# Mutating a nanobody against a bacterial amino acid-binding protein

Target, a bacterial amino acid-binding protein: MYDIHVMLPDNPGSLGQFGLLMGRAGVSLEGGGMFTAGGAGHAHFLVENGARAAQAAEQAGLTVVAVREVLVRRLKQEVPGQLGAICSALGDASVNIIILYSDHANQLILVTDDIDKASTVTAEWQ

Starting nanobody, numbered sequentially along its chain: EVQLVESGGGLVQAGGSLRLSCVASGITLRDSLMAWYRQPPGNERDWVATIWGDMTRPADSVKGRFTVSRDNAKNTLYLQMNSLEPEDTATYYCWDFLNDIWGQGTLVTVSS

Predicted structure:
């Protein structure tokens, strides 16, 4: 599973057109979102085939910032502070979180600067 | 019915400039994902530049020389081509992503 980071215009219909672009390429968006910063949309989406997603976006002339492997974890539902606990464990190990979101199956999706260390540090949330 | 009509092609000497136009009818271009492509003689279509809302991106081969823009009041897409080279000789097409519609093309010939 991969995160694709794409730049979208901050305009009506942009995310819809991106979703159609991915759909025409046979790429399912399994989670993520978009955040506006600096007058642009930073879109992060979970995909099975990061290379296919990037190829489709680039063929239409979109800016693909990165494609990154994700770490998948599960938080204990209905236990407050679980997100704080896992993120604090990563911080204590000097692992930086680049992006974080949930997938369609309520799994925690993490992109970090050190996936191997992140995997070891967060093993209790598997 | 959606139509795209390119114009502004012609013969130009190397180092010269040319502006292509793509007039759209049946769609509003303001927020549309649109692009310019070109087909050199005997070759496949190549991506030239994309405009989407306020975002633009030229292909590496034309970066710094070509600029894509849009006039929303005229519903027209433009390609400003500067510092033209013989390798820029092609038929230039505009493309609308949503409807997957191409114009008829306009021929640009760059002589040395």
């Amino acid at each position: 599973m991969y995160d694709i980071h794409v730049m979208l215009p901050d305009n009506p219909g942009s995310l819809g057109q991106f979703g159609l672009l991915m759909g025409r390429a046979g790429v399912s968006l399994e989670g993520g979102g978009m955040f506006t910063a600096g007058g642009a949309g930073h879109a992060h989406f979970l995909v099975e085939n990061g290379a296919r997603a990037a190829q489709a976006a680039e063929q239409a002339g979109l800016t693909v910032v990165a494609v990154r492997e994700v770490l998948v974890r599960r938080l204990k539902q209905e236990v407050p502070g679980q997100l704080g606990a896992i993120c604090s464990a990563l911080g204590d190990a000097s692992v930086n979180i680049i992006i974080l979101y949930s997938d369609h199956a309520n799994q925690l999706i993490l992109v970090t600067d050190d996936i191997d260390k992140a995997s070891t540090v967060t093993a209790e949330w598997q | 019915e959606v139509q795209l009509v390119e114009s502004g092609g012609g013969l130009v000497q190397a180092g010269g400039s040319l502006r292509l136009s793509c007039v759209a009818s049946g769609i509003t271009l303001r927020d549309s994902l649109m692009a310019w492509y070109r087909q050199p003689p005997g070759n496949e279509r190549d991506w030239v530049a994309t405009i989407w809302g306020d975002m633009t991106r030229p292909a590496d081969s034309v970066k710094g020389r070509f600029t894509v823009s849009r006039d929303n009041a005229k519903n027209t897409l433009y390609l400003q081509m500067n510092s033209l080279e013989p390798e820029d000789t092609a038929t230039y097409y505009c493309w609308d992503f949503l409807n997957d519609i191409w114009g008829q093309g306009t021929l640009v010939t760059v002589s040395s």

All structures and effects here were computed rather than measured, each effect reflecting how a predictive model rated the interface.

## L33→T

The starting nanobody served as the template, the best design so far. Its CDR1 residue L33 formed a backbone hydrogen bond to target Q17. Substituting threonine was computed to be strongly unfavorable, and the mutant could not be placed reliably on the target. Threonine has the same backbone groups, so the cause probably lay in its shorter, more polar side chain.

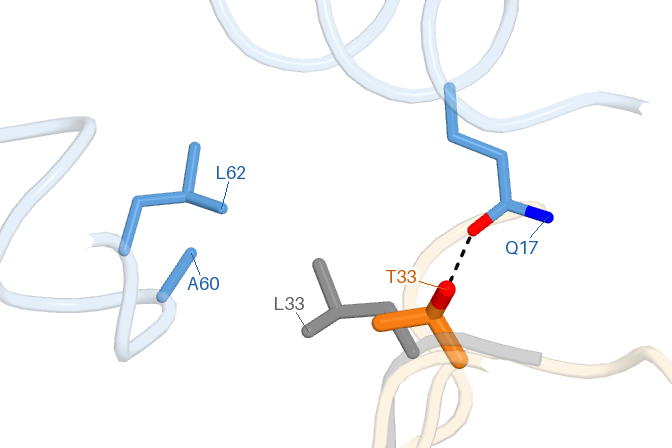
L33→T near target Q17, A60 and L62, with the old side chain gray, the new one orange and target residues blue. These views use one predicted model apiece and draw its polar contacts as dashes; some don't hold up in repeat predictions, and the text doesn't count them.

## L33→R

The same leucine, with its backbone bond to target Q17, was next changed to arginine. This mutant ranked far worse than the template and gave no dependable binding geometry. A long, charged side chain may have been hard to accommodate in place of a nonpolar one.

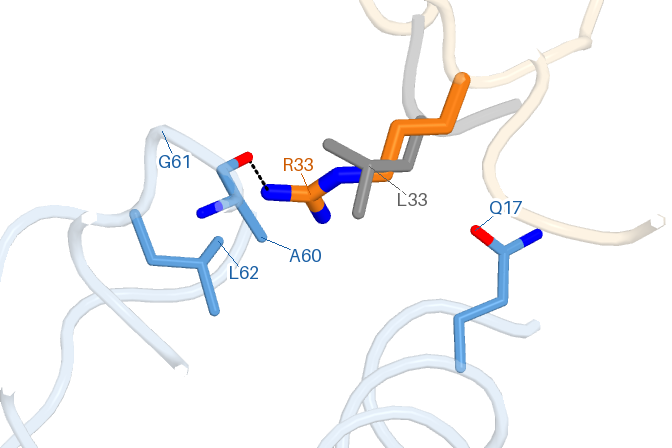
L33→R beside target Q17, A60, G61 and L62.

## F97→R

In CDR3, F97 lay against Q17, L20, L21 and R24 of a target helix, and its backbone hydrogen-bonded to R24. Arginine here was computed to be highly unfavorable, leaving the arrangement of the complex uncertain. The mutation probably set a positive charge against two target leucines and near the like charge of R24.

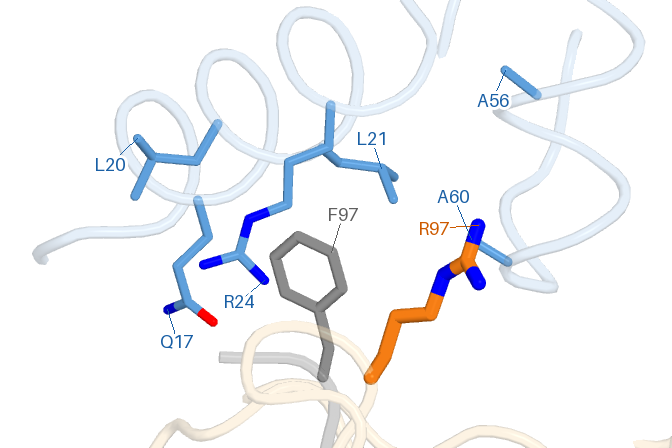
F97→R with target Q17, L20, L21 and R24.

## L33→D

Aspartate was tried in place of L33, the backbone partner of target Q17. The ranking fell far below the template's, and no credible pose emerged. Since both charges had now fared badly, the position seemed to need a nonpolar side chain.

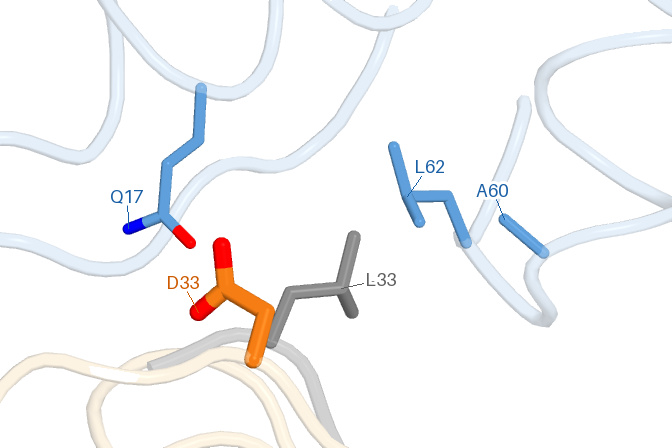
L33→D, superimposed on the template's pose, near target Q17, A60 and L62.

## R57→W

R57 in CDR2 rested on target loop residue L62 and hydrogen-bonded to its backbone. With tryptophan there, the design ranked much worse and its position on the target was unresolved. A rigid ring probably could not reach the loop backbone as a flexible hydrogen-bond donor could.

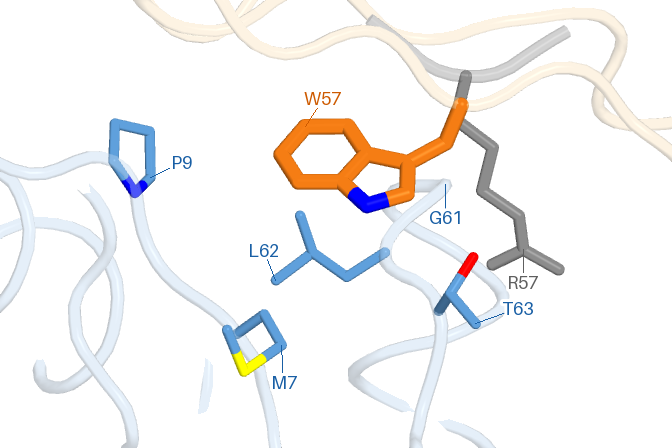
R57→W near target G61, L62 and T63.

## L33→F

Phenylalanine offered a larger nonpolar replacement for L33, whose backbone bonded to target Q17. The mutation was computed to be unfavorable, though less so than the polar substitutions. The pose was again unreliable, suggesting that shape mattered as well as hydrophobicity.

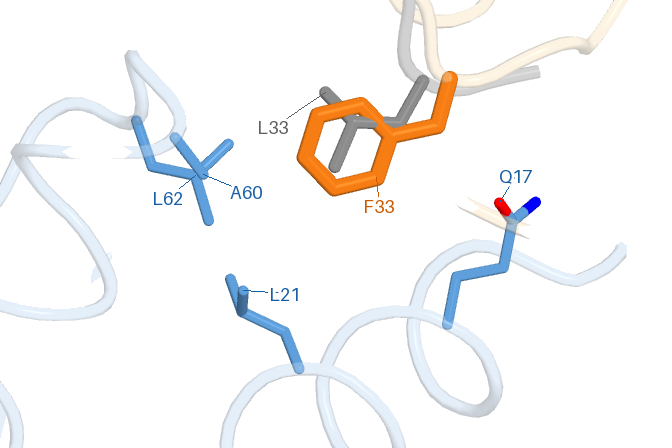
L33→F among target Q17, L21, A60 and L62.

## L98→F

CDR3 residue L98, which made a backbone hydrogen bond to target R24, was changed to phenylalanine. The mutant ranked worse. F98 preserved the bond and added packing against target L20, so the contacts did not explain the decline.

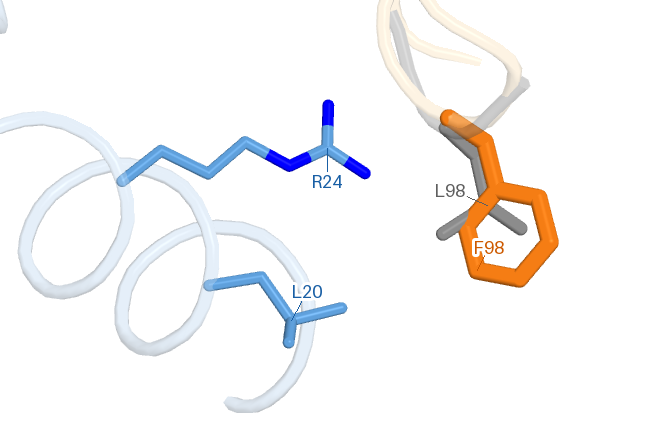
L98→F beside target L20 and R24.

## S32→D

S32 in CDR1 only grazed target Q17. Its replacement by aspartate was computed to be favorable, and this mutant became the template. D32 made equally little contact with Q17, while the neighboring nanobody residue D31 lost its backbone hydrogen bond to that glutamine. The gain had no evident source in the contacts, although a shift in the CDR1 loop was possible.

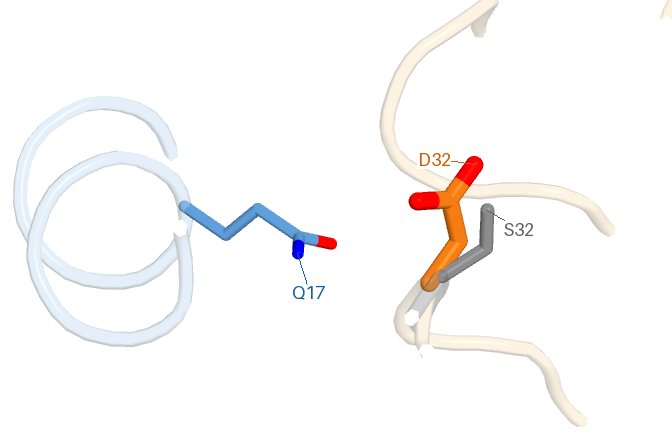
S32→D next to target Q17.

## D54→W

D54 in CDR2, in marginal contact with target P9 and N11, was replaced by tryptophan. The ranking was essentially unchanged, and the template was retained. W54 packed against target P9 and A40 and hydrogen-bonded to the backbone of G39. These added contacts at the edge of the site apparently brought no net benefit.

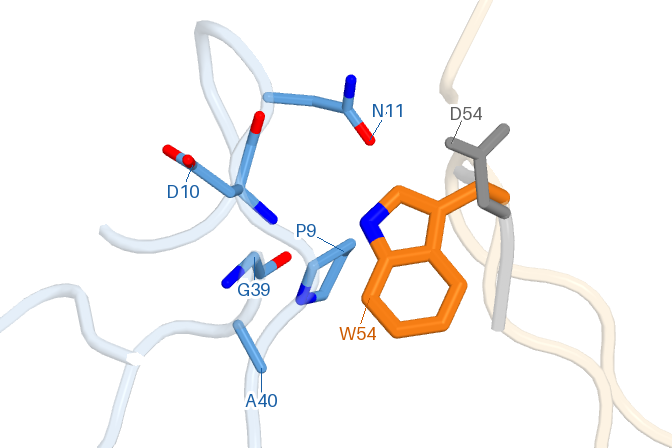
W54 replacing D54 near target P9, N11, G39 and A40.

## F97→L

F97, which had spanned target Q17, L20, L21 and R24, was reduced to leucine. The mutant ranked better and took over as the template. L97 packed against just Q17 and L21 while retaining the backbone bond to R24, and nanobody D100 now lay against R24. A smaller nonpolar side chain probably let CDR3 settle more comfortably on the helix, bringing the acidic D100 toward the basic R24.

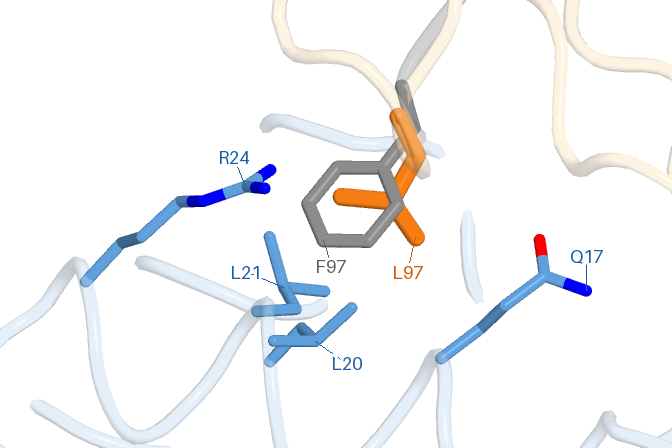
F97→L against target Q17, L20, L21 and R24.

## R57→Y

In this template, R57 hydrogen-bonded to the backbones of both target G61 and L62. Tyrosine in its place was computed to be very unfavorable, with no well-defined complex. Like tryptophan, it lacked the positive charge and flexibility that probably suited the backbone carbonyls of this loop.

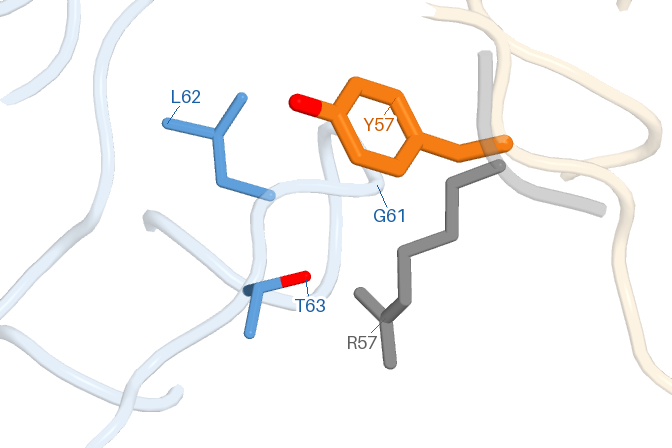
R57→Y beside target G61, L62 and T63.

## L33→T, W52→D, R57→N and L97→Y

Four interface residues were mutated together. L33 bonded to target Q17 and by now also touched L62, while W52 in CDR2 covered target L8, P9, S14, Q17 and L62. R57 bonded to the target's G61–L62 backbone, and L97 met its Q17, L21 and R24.

The combination ranked far worse and yielded no trustworthy pose. L33→T had been damaging alone, and trading the broad ring of W52 for a small acid plausibly added to the loss, but the individual effects could not be separated.

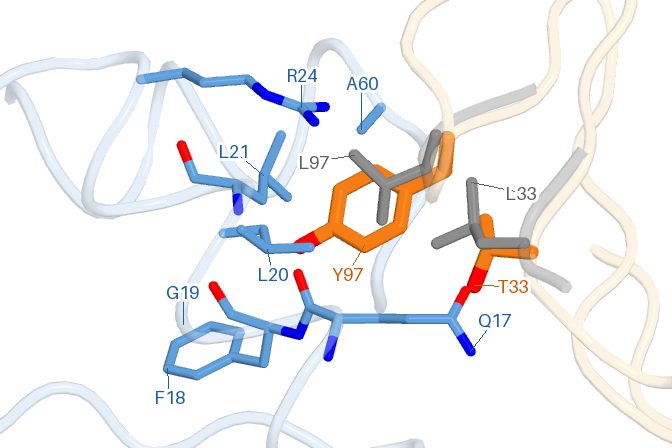
L97→Y and L33→T, superimposed on the template's pose, with target Q17, L20, L21, R24 and A60.

## T50→I, R57→F, L97→K and D100→G

T50 in CDR2 hydrogen-bonded to the backbone of target A60 and lay against G61, while R57 bonded to target G61 and L62. In CDR3, L97 packed against target Q17 and L21, and D100 against R24.

Changing all four was computed to be strongly unfavorable, and the model found no convincing placement. The mutant lacked two hydrogen-bonding side chains and an acid near R24, and carried a charge at a nonpolar contact. Any of these could have contributed.

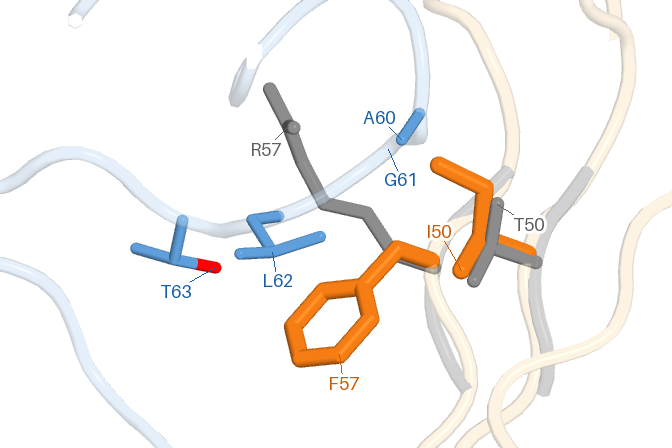
R57→F and T50→I, superimposed on the template's pose, near target A60, G61, L62 and T63.

## D31→N

D31 in CDR1, now resting against target N11, was changed to its amide counterpart, asparagine. The mutation was computed to be neutral and was not carried forward. N31 made the same contact, suggesting that the negative charge mattered little here.

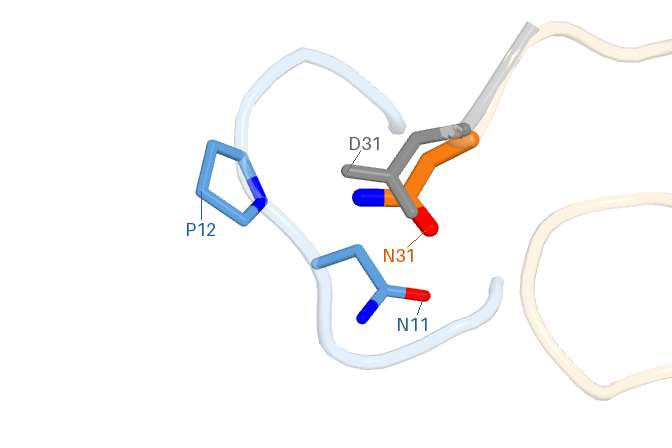
D31→N beside target N11 and P12.

## W52→F

Phenylalanine was substituted for W52, which covered target L8, P9, S14, Q17 and L62. Mutant and template ranked about equally, so tryptophan stayed. F52 kept all these contacts except L8, and nanobody L98 gained packing against target Q17. A single aromatic ring appeared sufficient for this largely nonpolar patch.

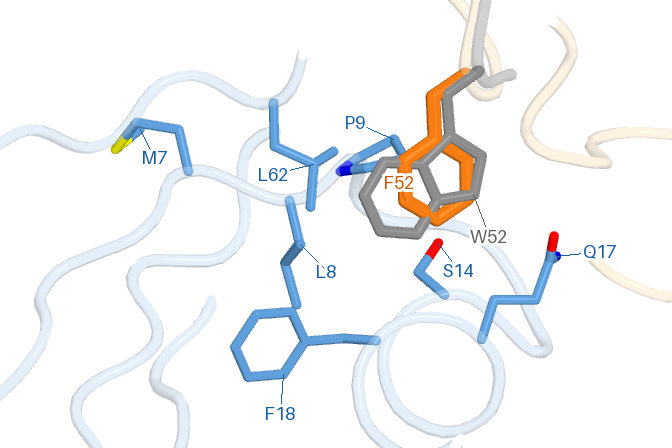
W52→F with target L8, P9, S14, Q17 and L62.

## R30→K, R57→K, P58→S and L98→P

Neither R30 in CDR1 nor P58 in CDR2 had any persistent contact with the target. R57 bonded to the backbones of target G61 and L62, and the backbone of L98 bonded to target R24. Mutating all four was computed to be favorable, and the whole set entered the template.

K30 and S58 still made no lasting contact, and K57 kept only the bond to L62. P98 retained the backbone bond to R24 and packed against target Q17, to which nanobody W52 now also hydrogen-bonded. Lysine preserved a flexible, positive donor, and proline may have stiffened CDR3 in a suitable shape, but no one mutation could be credited.

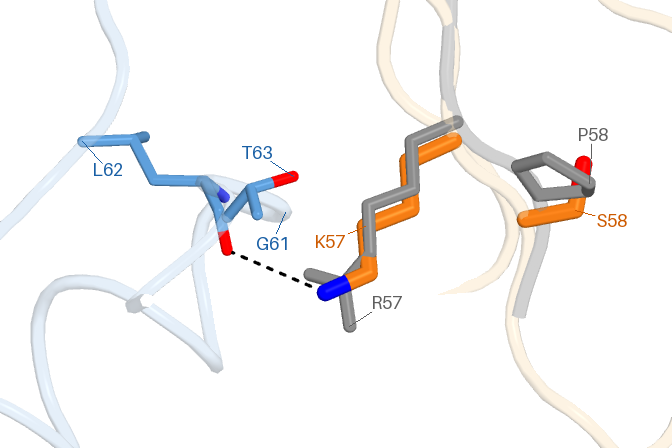
R57→K and P58→S near target G61, L62 and T63.

## L97→F

L97, which packed against target Q17 and L21 and made a backbone bond to R24, was returned to phenylalanine. The reversion ranked far worse than the template. F97 regained packing against L20 and R24, and nanobody W52 reached target F18. However, W52 lost its hydrogen bond to Q17, and nanobody D100 lost contact with R24. The larger ring seemed to gain its contacts at the expense of the fit elsewhere.

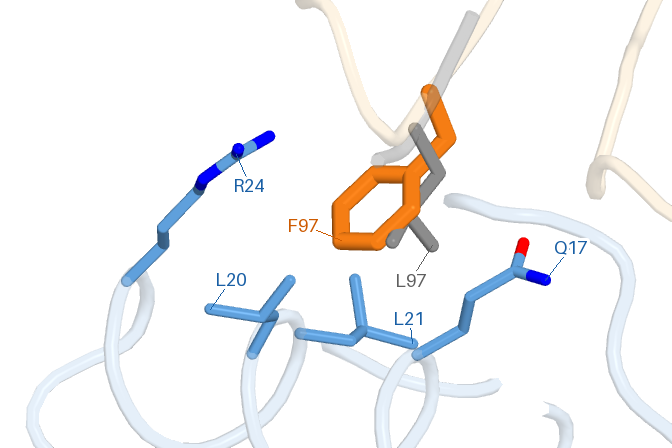
L97→F against target Q17, L20, L21 and R24.

## L33→V

Valine shortened L33, which touched target L62 and made a backbone bond to Q17. This mutation was computed to be unfavorable. V33 kept the bond and packed against Q17 but no longer reached L62, while nanobody W52 lost both its packing and its hydrogen bond with Q17. Together with the earlier substitutions, this suggested that leucine's length and nonpolar shape helped organize the neighboring contacts.

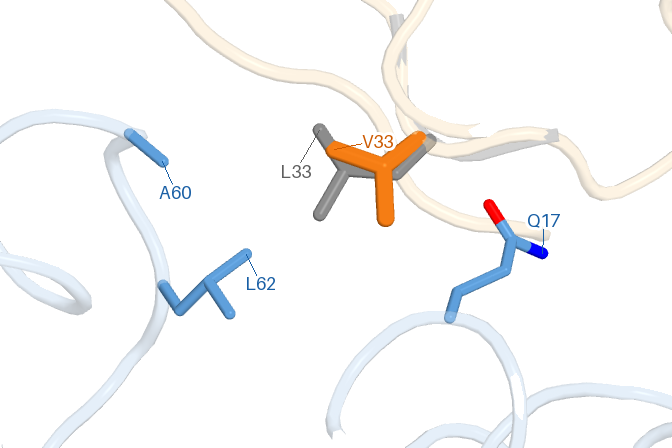
L33→V with target Q17, A60 and L62.

## L97→W

Tryptophan was introduced at L97, in place of the leucine contacting target Q17, L21 and R24. The result ranked much worse. W97 packed against L20, L21 and R24 and hydrogen-bonded to the backbone of Q17, but the residue's own backbone bond to R24 disappeared. Nanobody W52 again touched target F18, as it had with F97, hinting that a bulky ring at 97 shifted the whole interface.

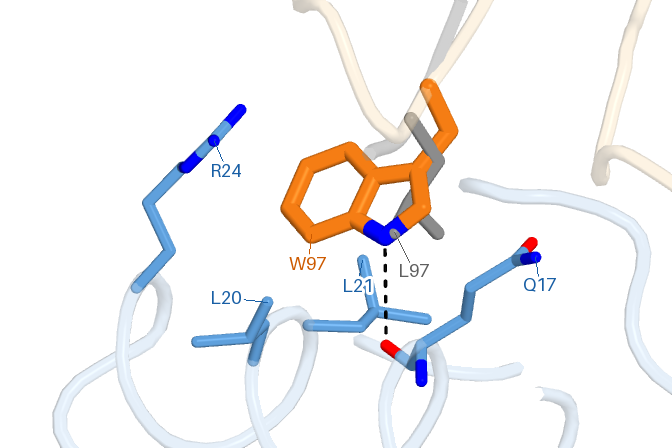
L97→W against target Q17, L20, L21 and R24.

## The final design and what the target favors

The best design carried R30→K, S32→D, R57→K, P58→S, F97→L and L98→P. It ranked far better than the starting nanobody, and its interface was predicted with confidence.

Final sequence: EVQLVESGGGLVQAGGSLRLSCVASGITLKDDLMAWYRQPPGNERDWVATIWGDMTKSADSVKGRFTVSRDNAKNTLYLQMNSLEPEDTATYYCWDLPNDIWGQGTLVTVSS

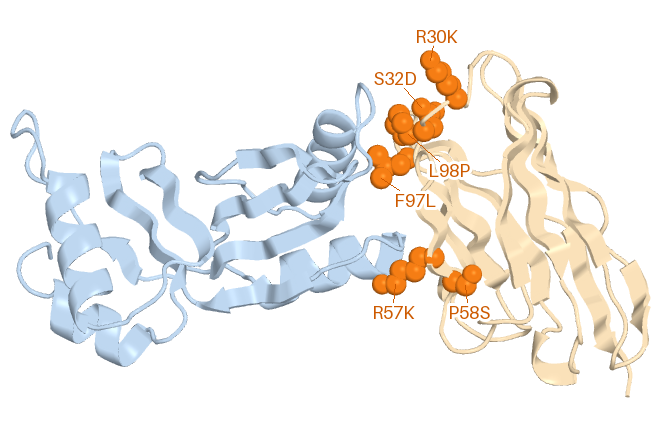
The final complex, with the target pale blue, the nanobody pale orange and side chains that differ from the start as orange spheres.

Along the target helix bearing Q17, L21 and R24, the predictions favored leucine at nanobody positions 33 and 97. Backbone hydrogen bonds from 33 to Q17, and from 97 and 98 to R24, anchored this region, with nanobody D100 beside R24. Proline at 98 belonged to the best design, although it was never tested alone.

On the target patch around L8, P9 and L62, either tryptophan or phenylalanine served at nanobody position 52, with M55 packing alongside. The target backbone from Q59 to L62 was met by hydrogen bonds from nanobody Y37, T50 and position 57, where the predictions favored a flexible, positive side chain, arginine or lysine. Nanobody W47 and W95 packed against the same stretch.

The changes to avoid were polar, charged, shorter or bulkier residues at nanobody position 33, aromatic rings at 57, and arginine or large rings at 97. Rings added at 54 and 98 made more contacts without ranking better, so predicted binding appeared to depend more on side chains of the right size and chemistry than on covering more of the target.